Client: A lone tryptophan sits on a strand in the site I want to bind, on a SnoaL-like domain-containing protein from Actinomycetes.

The target sequence is: MADRLAISELVHRYAGYVDARRFDEVAELFTADAELIVPQPPEHLEPHVRHTGHAGVRKALSALGGVIRTQHGILGEIYTASDTAAGDTATGQIAGVAHHWIDSDGKLTDHVWYLRYNDVYRRGEQGWRIAVRTLSIDAIESRPARKVRT

My starting minibinder, 68 residues long, is: MLTREEKMRLIREDAERLIDELMEEYKKENPDLDDSEISKLVFKKIKEILRKKYGNEDVNNFFKYFII

The predicted pose of the binder on its target:
Amino acid sequence: MADRLAISELVHRYAGYVDARRFDEVAELFTADAELIVPQPPEHLEPHVRHTGHAGVRKALSALGGVIRTQHGILGEIYTASDTAAGDTATGQIAGVAHHWIDSDGKLTDHVWYLRYNDVYRRGEQGWRIAVRTLSIDAIESRPARKVRT
Amino acid sequence: MLTREEKMRLIREDAERLIDELMEEYKKENPDLDDSEISKLVFKKIKEILRKKYGNEDVNNFFKYFII
Repeated sequence: MADRLAISELVHRYAGYVDARRFDEVAELFTADAELIVPQPPEHLEPHVRHTGHAGVRKALSALGGVIRTQHGILGEIYTASDTAAGDTATGQIAGVAHHWIDSDGKLTDHVWYLRYNDVYRRGEQGWRIAVRTLSIDAIESRPARKVRT
Repeated sequence: MLTREEKMRLIREDAERLIDELMEEYKKENPDLDDSEISKLVFKKIKEILRKKYGNEDVNNFFKYFII
């Protein structure tokens, strides 16, 4: 695959920028017409809700306004080059974990998603971008937390 | 009498509507704040509104899952 390192950079920047709450920079990792398809737990751990474009990405991320702090970890990355002659698309299967620290009436809890991204990437004039990110949840864990840095 | 699923659906519908409305309003009123800061203010307000309407326990349970 011609640009594995550039594509992997998108995946790791998504995690870092989300945790830093740099939402404009998260949106810029996506194509202008991108799709972000996310689960709707607890009833739907499979992909369920579609968000379109940079505005859709920002709307999905706005849910983190109710969360004190997140940590998104990348656990595994498998990339496959496109079979097109242009070499301008690729796919990724990413395993990850997302910690969400939430305070509910003085009770601090860590809500953990063990998750997968099924990604389509596209190369344009400005480089590689995420064209489709499909998120599913393998498992949810919830546990008390003692302290979170605010 | 509403089932738990029906109440969660109603809370979600109200939350989605309030997010759309208040994000737009707060951005207009606070042009110097970024989206993350706006979201924080909006969600604080949405939790207040929803807790008054649906009660603390059910709203806290809903927001446990309203994450990404």

How do they fit together?

Consultant: That tryptophan, the target's W113, meets I67 in the binder's tail, while three binder helices reach the surrounding loops, strands and helices. All structures and binding outcomes here are predictions, with no measured affinities behind them. Each round is compared with the parent sequence, meaning the best design so far.

Client: What does F66V do, just after the binder's third helix?

Consultant: It scores below the parent sequence. The phenylalanine rests against the target's A63, and valine touches L64 and V67 as well. Binder R12 also gains a salt bridge to target E43, so the contacts don't explain the drop.

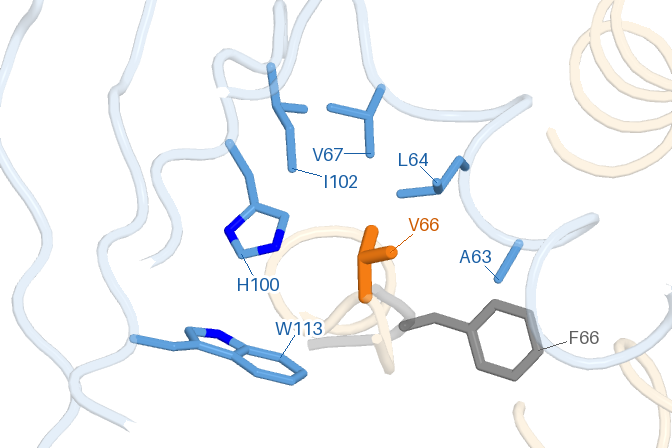
F66V, with the old side chain in gray, the new one in orange and target residues, including A63, L64 and V67, in blue. Each close-up shows one of several predicted models, with close polar atoms joined by dashes; the text goes by what most predictions agree on, which may be fewer bonds.

Client: And K47E, in the second helix?

Consultant: It is a far poorer predicted binder. The lysine donates a hydrogen bond to the backbone of target G66, whereas glutamate finds no lasting partner. Binder N60 also loses its hydrogen bond to target D105, so reversing the charge may unsettle more than one spot.

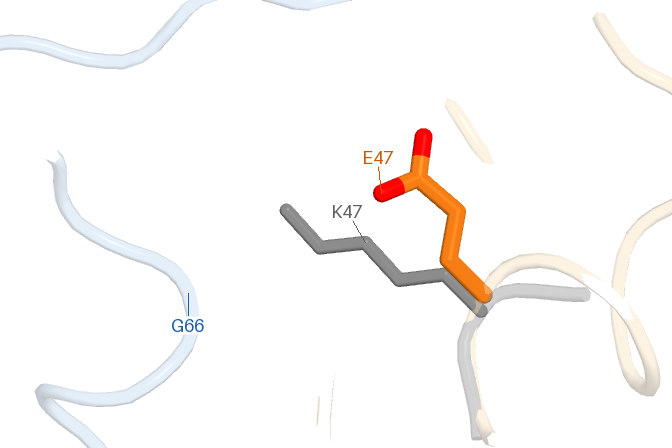
K47E beside the target's G66.

Client: What about D35G, in the same helix?

Consultant: It is predicted to bind worse. The aspartate lies near a like charge, the target's D24. Glycine removes that pairing but makes no stable contact, and binder S36 comes away from target F23. Glycine's flexibility may loosen this part of the helix.

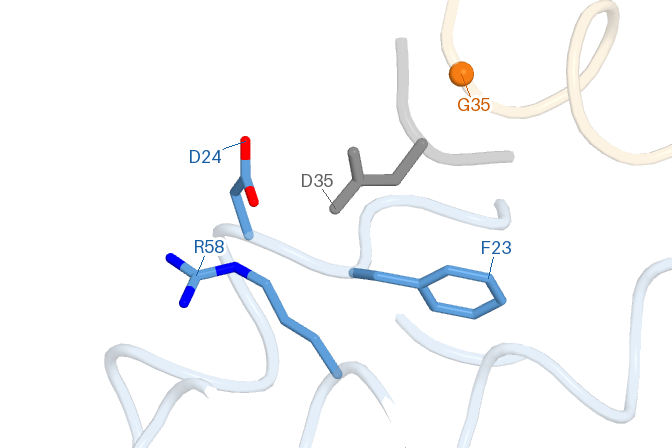
D35G with the target's F23, D24 and R58.

Client: How does F43W fare, midway along that helix?

Consultant: It scores far below the parent sequence. Phenylalanine lies across the target's S62, A63, G65 and G66, small residues that let a flat ring approach the backbone. With tryptophan, the binder cannot be placed reliably, so excess bulk is only a guess at the cause.

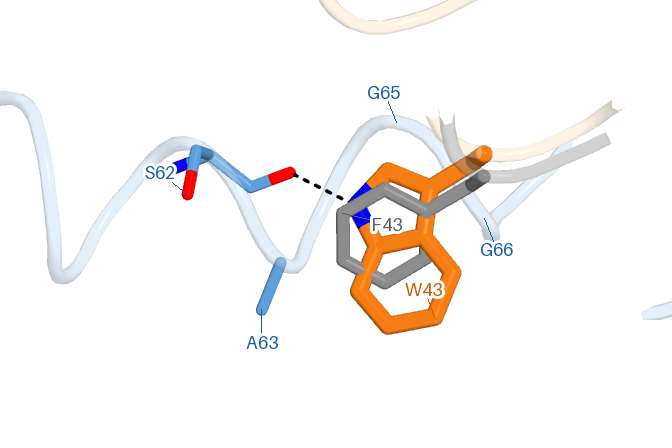
F43W with the target's S62, A63, G65 and G66.

Client: And K40N, about a turn earlier?

Consultant: That gives a poorer predicted binder. Both lysine and asparagine only graze the target's G65, but binder S36 loses contact with target F23. Asparagine is less at home in a helix, which may contribute.

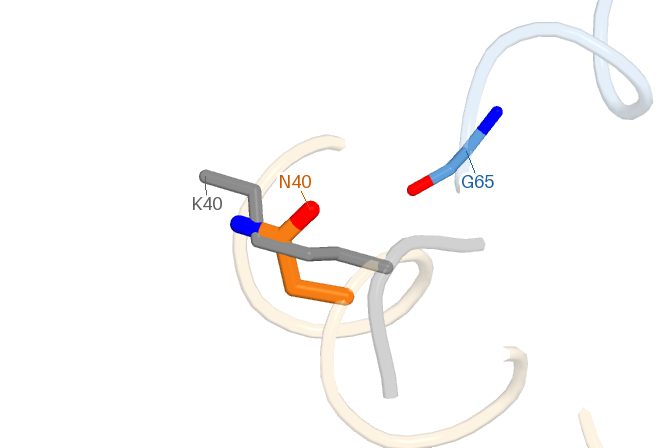
K40N near the target's G65.

Client: What happens with R12Q, in the first helix?

Consultant: Predicted binding is much worse. The arginine lies against Q40 in a target loop. The glutamine variant has no trustworthy modelled arrangement, so I can only infer that arginine's reach or its charged head matters.

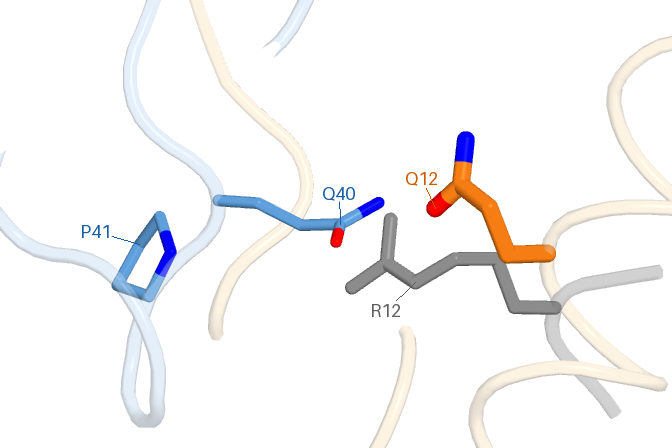
R12Q with the target's Q40 and P41.

Client: Back at binder position 40, what does K40S do?

Consultant: It scores about level with the parent sequence, which stays as it is. Serine brushes the target's G65 just as lysine does. The charge seems dispensable, and since serine is also a modest helix former, helix preference alone hardly explains the asparagine result.

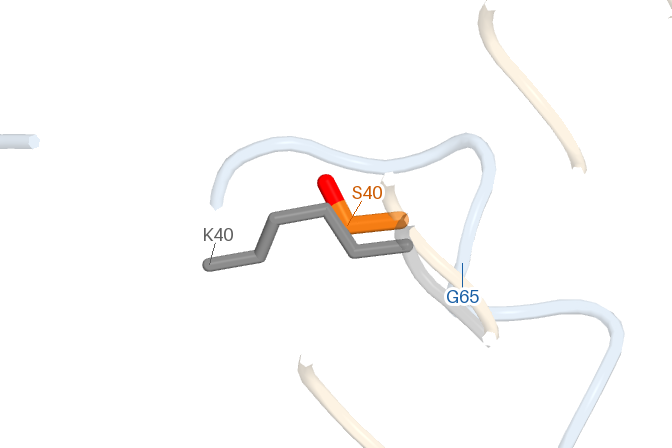
K40S near the target's G65.

Client: How about K47R?

Consultant: It is predicted to bind worse. Arginine keeps both the positive charge and the hydrogen bond to the backbone of target G66, leaving no clear cause in the contacts. It does cost less than glutamate at this position.

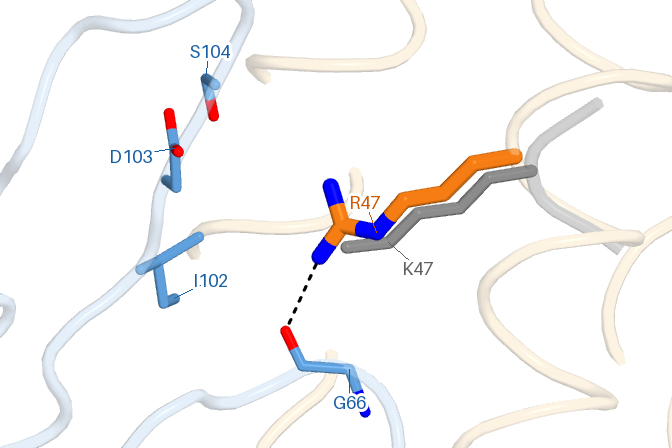
K47R with the target's G66, I102, D103 and S104.

Client: What comes of Y65N, in the third helix?

Consultant: This round yields a much poorer predicted binder. Tyrosine sits against the target's P41, P42 and I140, while asparagine merely skims the prolines. Aromatic rings stack well on proline, and a small amide probably cannot replace that surface. Contacts shift elsewhere too, with binder R12 gaining a hydrogen bond to the backbone of target P41 and binder N60 leaving target S104.

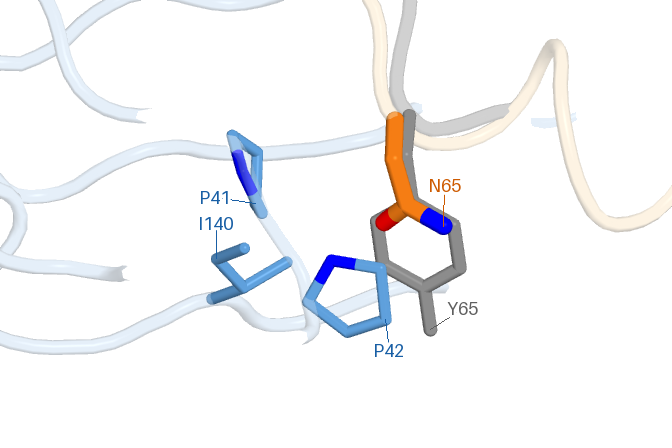
Y65N with the target's P41, P42 and I140.

Client: And F63M, also in the third helix?

Consultant: It scores above the parent sequence and is carried forward. Neither side chain does more than brush the target's I102, so the benefit may be indirect, with flexible methionine letting the binder settle differently. Binder R12 gains a hydrogen bond to the backbone of target P41, binder M23 meets target S62, and binder R51 forms a salt bridge with target D105. Meanwhile, the binder's K47, F66 and I68 lose their respective contacts with the target's G66, A63 and L61. No single shift can take the credit.

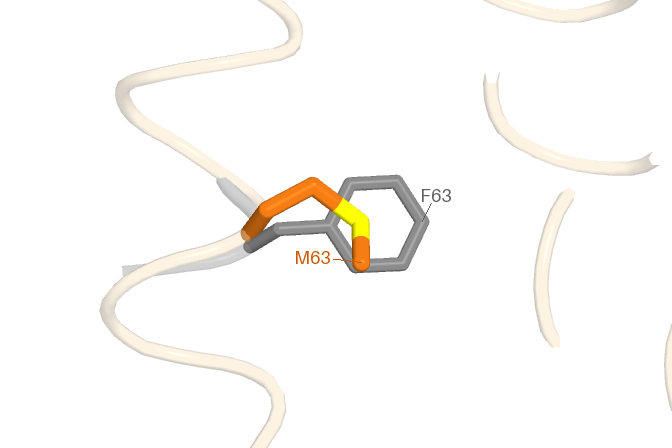
F63M, with no target residue near enough to be drawn.

Client: With M63 in place, what does R12K do?

Consultant: It falls far below the new parent sequence. Lysine still lies against the target's Q40 but lacks the hydrogen bond to the P41 backbone. Taken with the glutamine result, this suggests that the loop suits arginine's long reach and branched hydrogen-bonding head, and that positive charge alone is not enough.

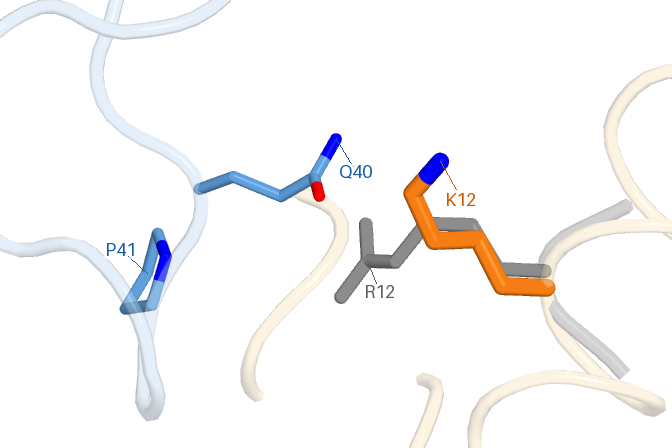
R12K with the target's Q40 and P41.

Client: What about S39F, in the second helix?

Consultant: The result is a poorer predicted binder. Serine touches the target's S62, and phenylalanine extends that to F23 and L61. However, binder I67 loses target V67. The ring may gain its local contacts at the expense of the tail's fit.

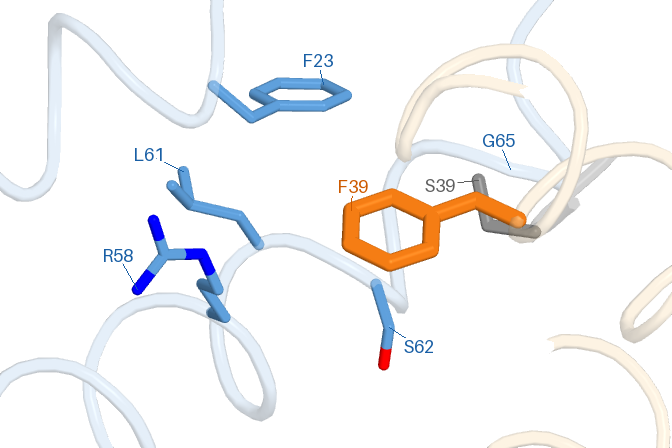
S39F with target residues including F23, L61 and S62.

Client: And R51K, further along that helix?

Consultant: It is predicted to bind better, so the parent sequence now carries F63M+R51K. Lysine keeps arginine's salt bridge to the target's D105, while binder M23 loses target S62. Lysine may suit the geometry of that charge pair, though the contacts don't show why it gains. The same exchange is costly at binder position 12, where the partner is backbone.

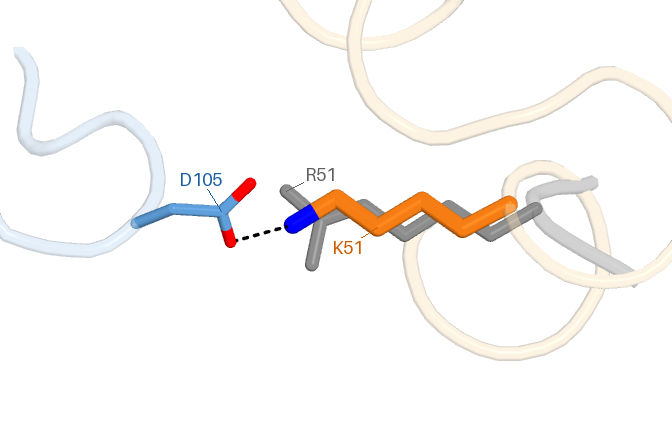
R51K beside the target's D105.

Client: How does F43W do on this parent sequence?

Consultant: It scores below it. This time there is a modelled fit, in which tryptophan covers the target's A63, G65 and G66 and donates a hydrogen bond to the S62 backbone. Binder K47 and M63 also pick up target G66. But in the tail, I67 loses target V67, and I68 loses target V38 and A60. Both attempts are consistent with the larger ring disturbing how the binder sits.

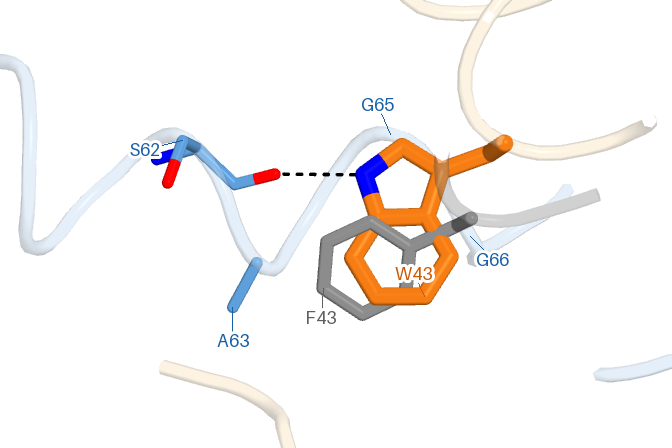
F43W on the F63M+R51K background, with the target's S62, A63, G65 and G66.

Client: What does K64Q change, in the third helix?

Consultant: Predicted binding is essentially unchanged, and the substitution is not kept. In this parent sequence the lysine only grazes the target's I102 and H111. Glutamine rests more fully on H111, to no evident advantage.

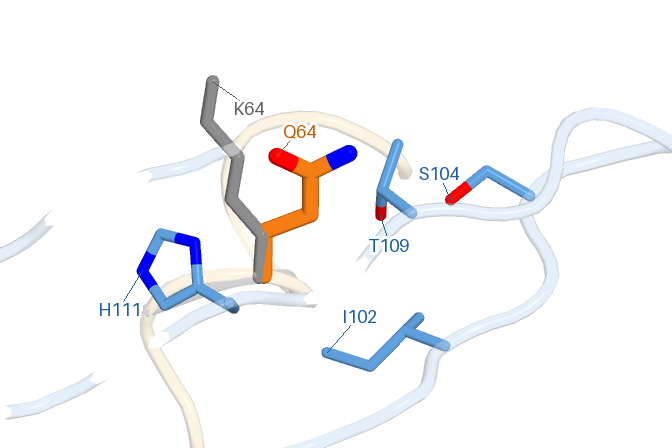
K64Q with the target's I102, S104, T109 and H111.

Client: And K64Y?

Consultant: Tyrosine there is predicted to bind worse. It lies against the target's I102, S104 and H111 and forms a hydrogen bond with S104, going well beyond lysine's light touch. Binder E5 also ends up near target E43, and that repulsion might offset the gains, though the cause is uncertain.

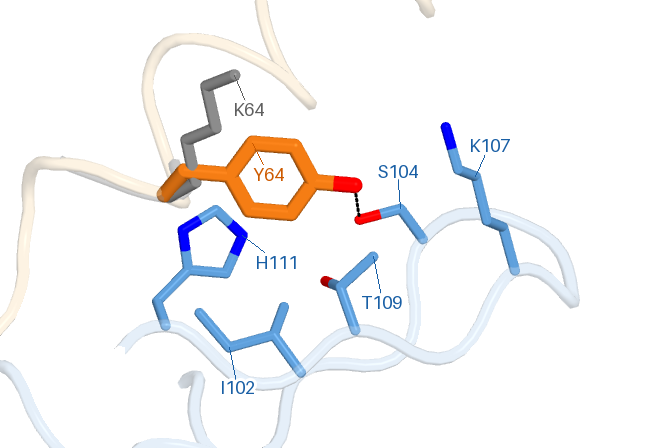
K64Y with target residues including I102, S104 and H111.

Client: Which design comes out best overall?

Consultant: The one with F63M+R51K. It scores far above the starting design, and its interface is predicted with confidence.

Its sequence is: MLTREEKMRLIREDAERLIDELMEEYKKENPDLDDSEISKLVFKKIKEILKKKYGNEDVNNFMKYFII

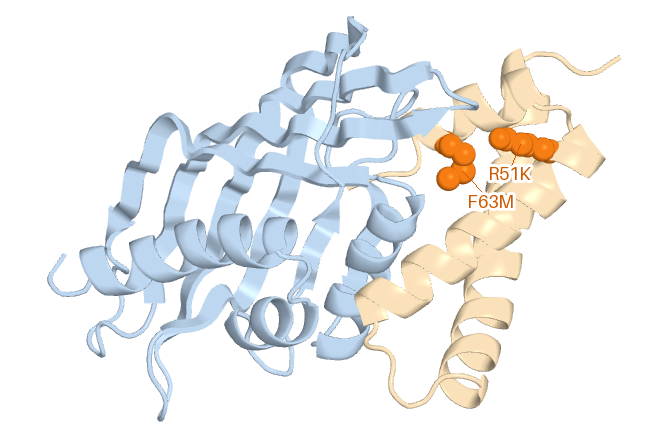
The whole final complex, with the target in pale blue, the binder in pale orange and the side chains from F63M+R51K as orange spheres.

Client: So what does this target want from a binder?

Consultant: The predictions favor arginine at binder position 12 for the target's Q40 and P41, phenylalanine at 43 for the small residues from S62 to G66, and tyrosine at 65 for the proline pair. They prefer lysine to arginine at binder position 51, opposite target D105, and methionine to phenylalanine at 63, on the fringe of the interface.

In the modelled complex, the binder's tail supplies hydrophobic contact, with I67 on the target's V67, H100, H111 and W113, and I68 on its V38, A60 and L64. Binder D20 pairs with target K59, and binder N60 with target D105. Those binder positions are not varied here, so their preferences remain untested. Binder D35 forms a salt bridge with target R58 despite the nearby like charge.

Serine at binder position 40 and glutamine at 64 are tolerated. The predictions disfavor glutamate or arginine at 47, glycine at 35, asparagine at 40 or 65, valine at 66, and new or larger rings at 39, 43 and 64. Those rings all add local contacts yet lower predicted binding, so judge each substitution by the fit of the whole binder.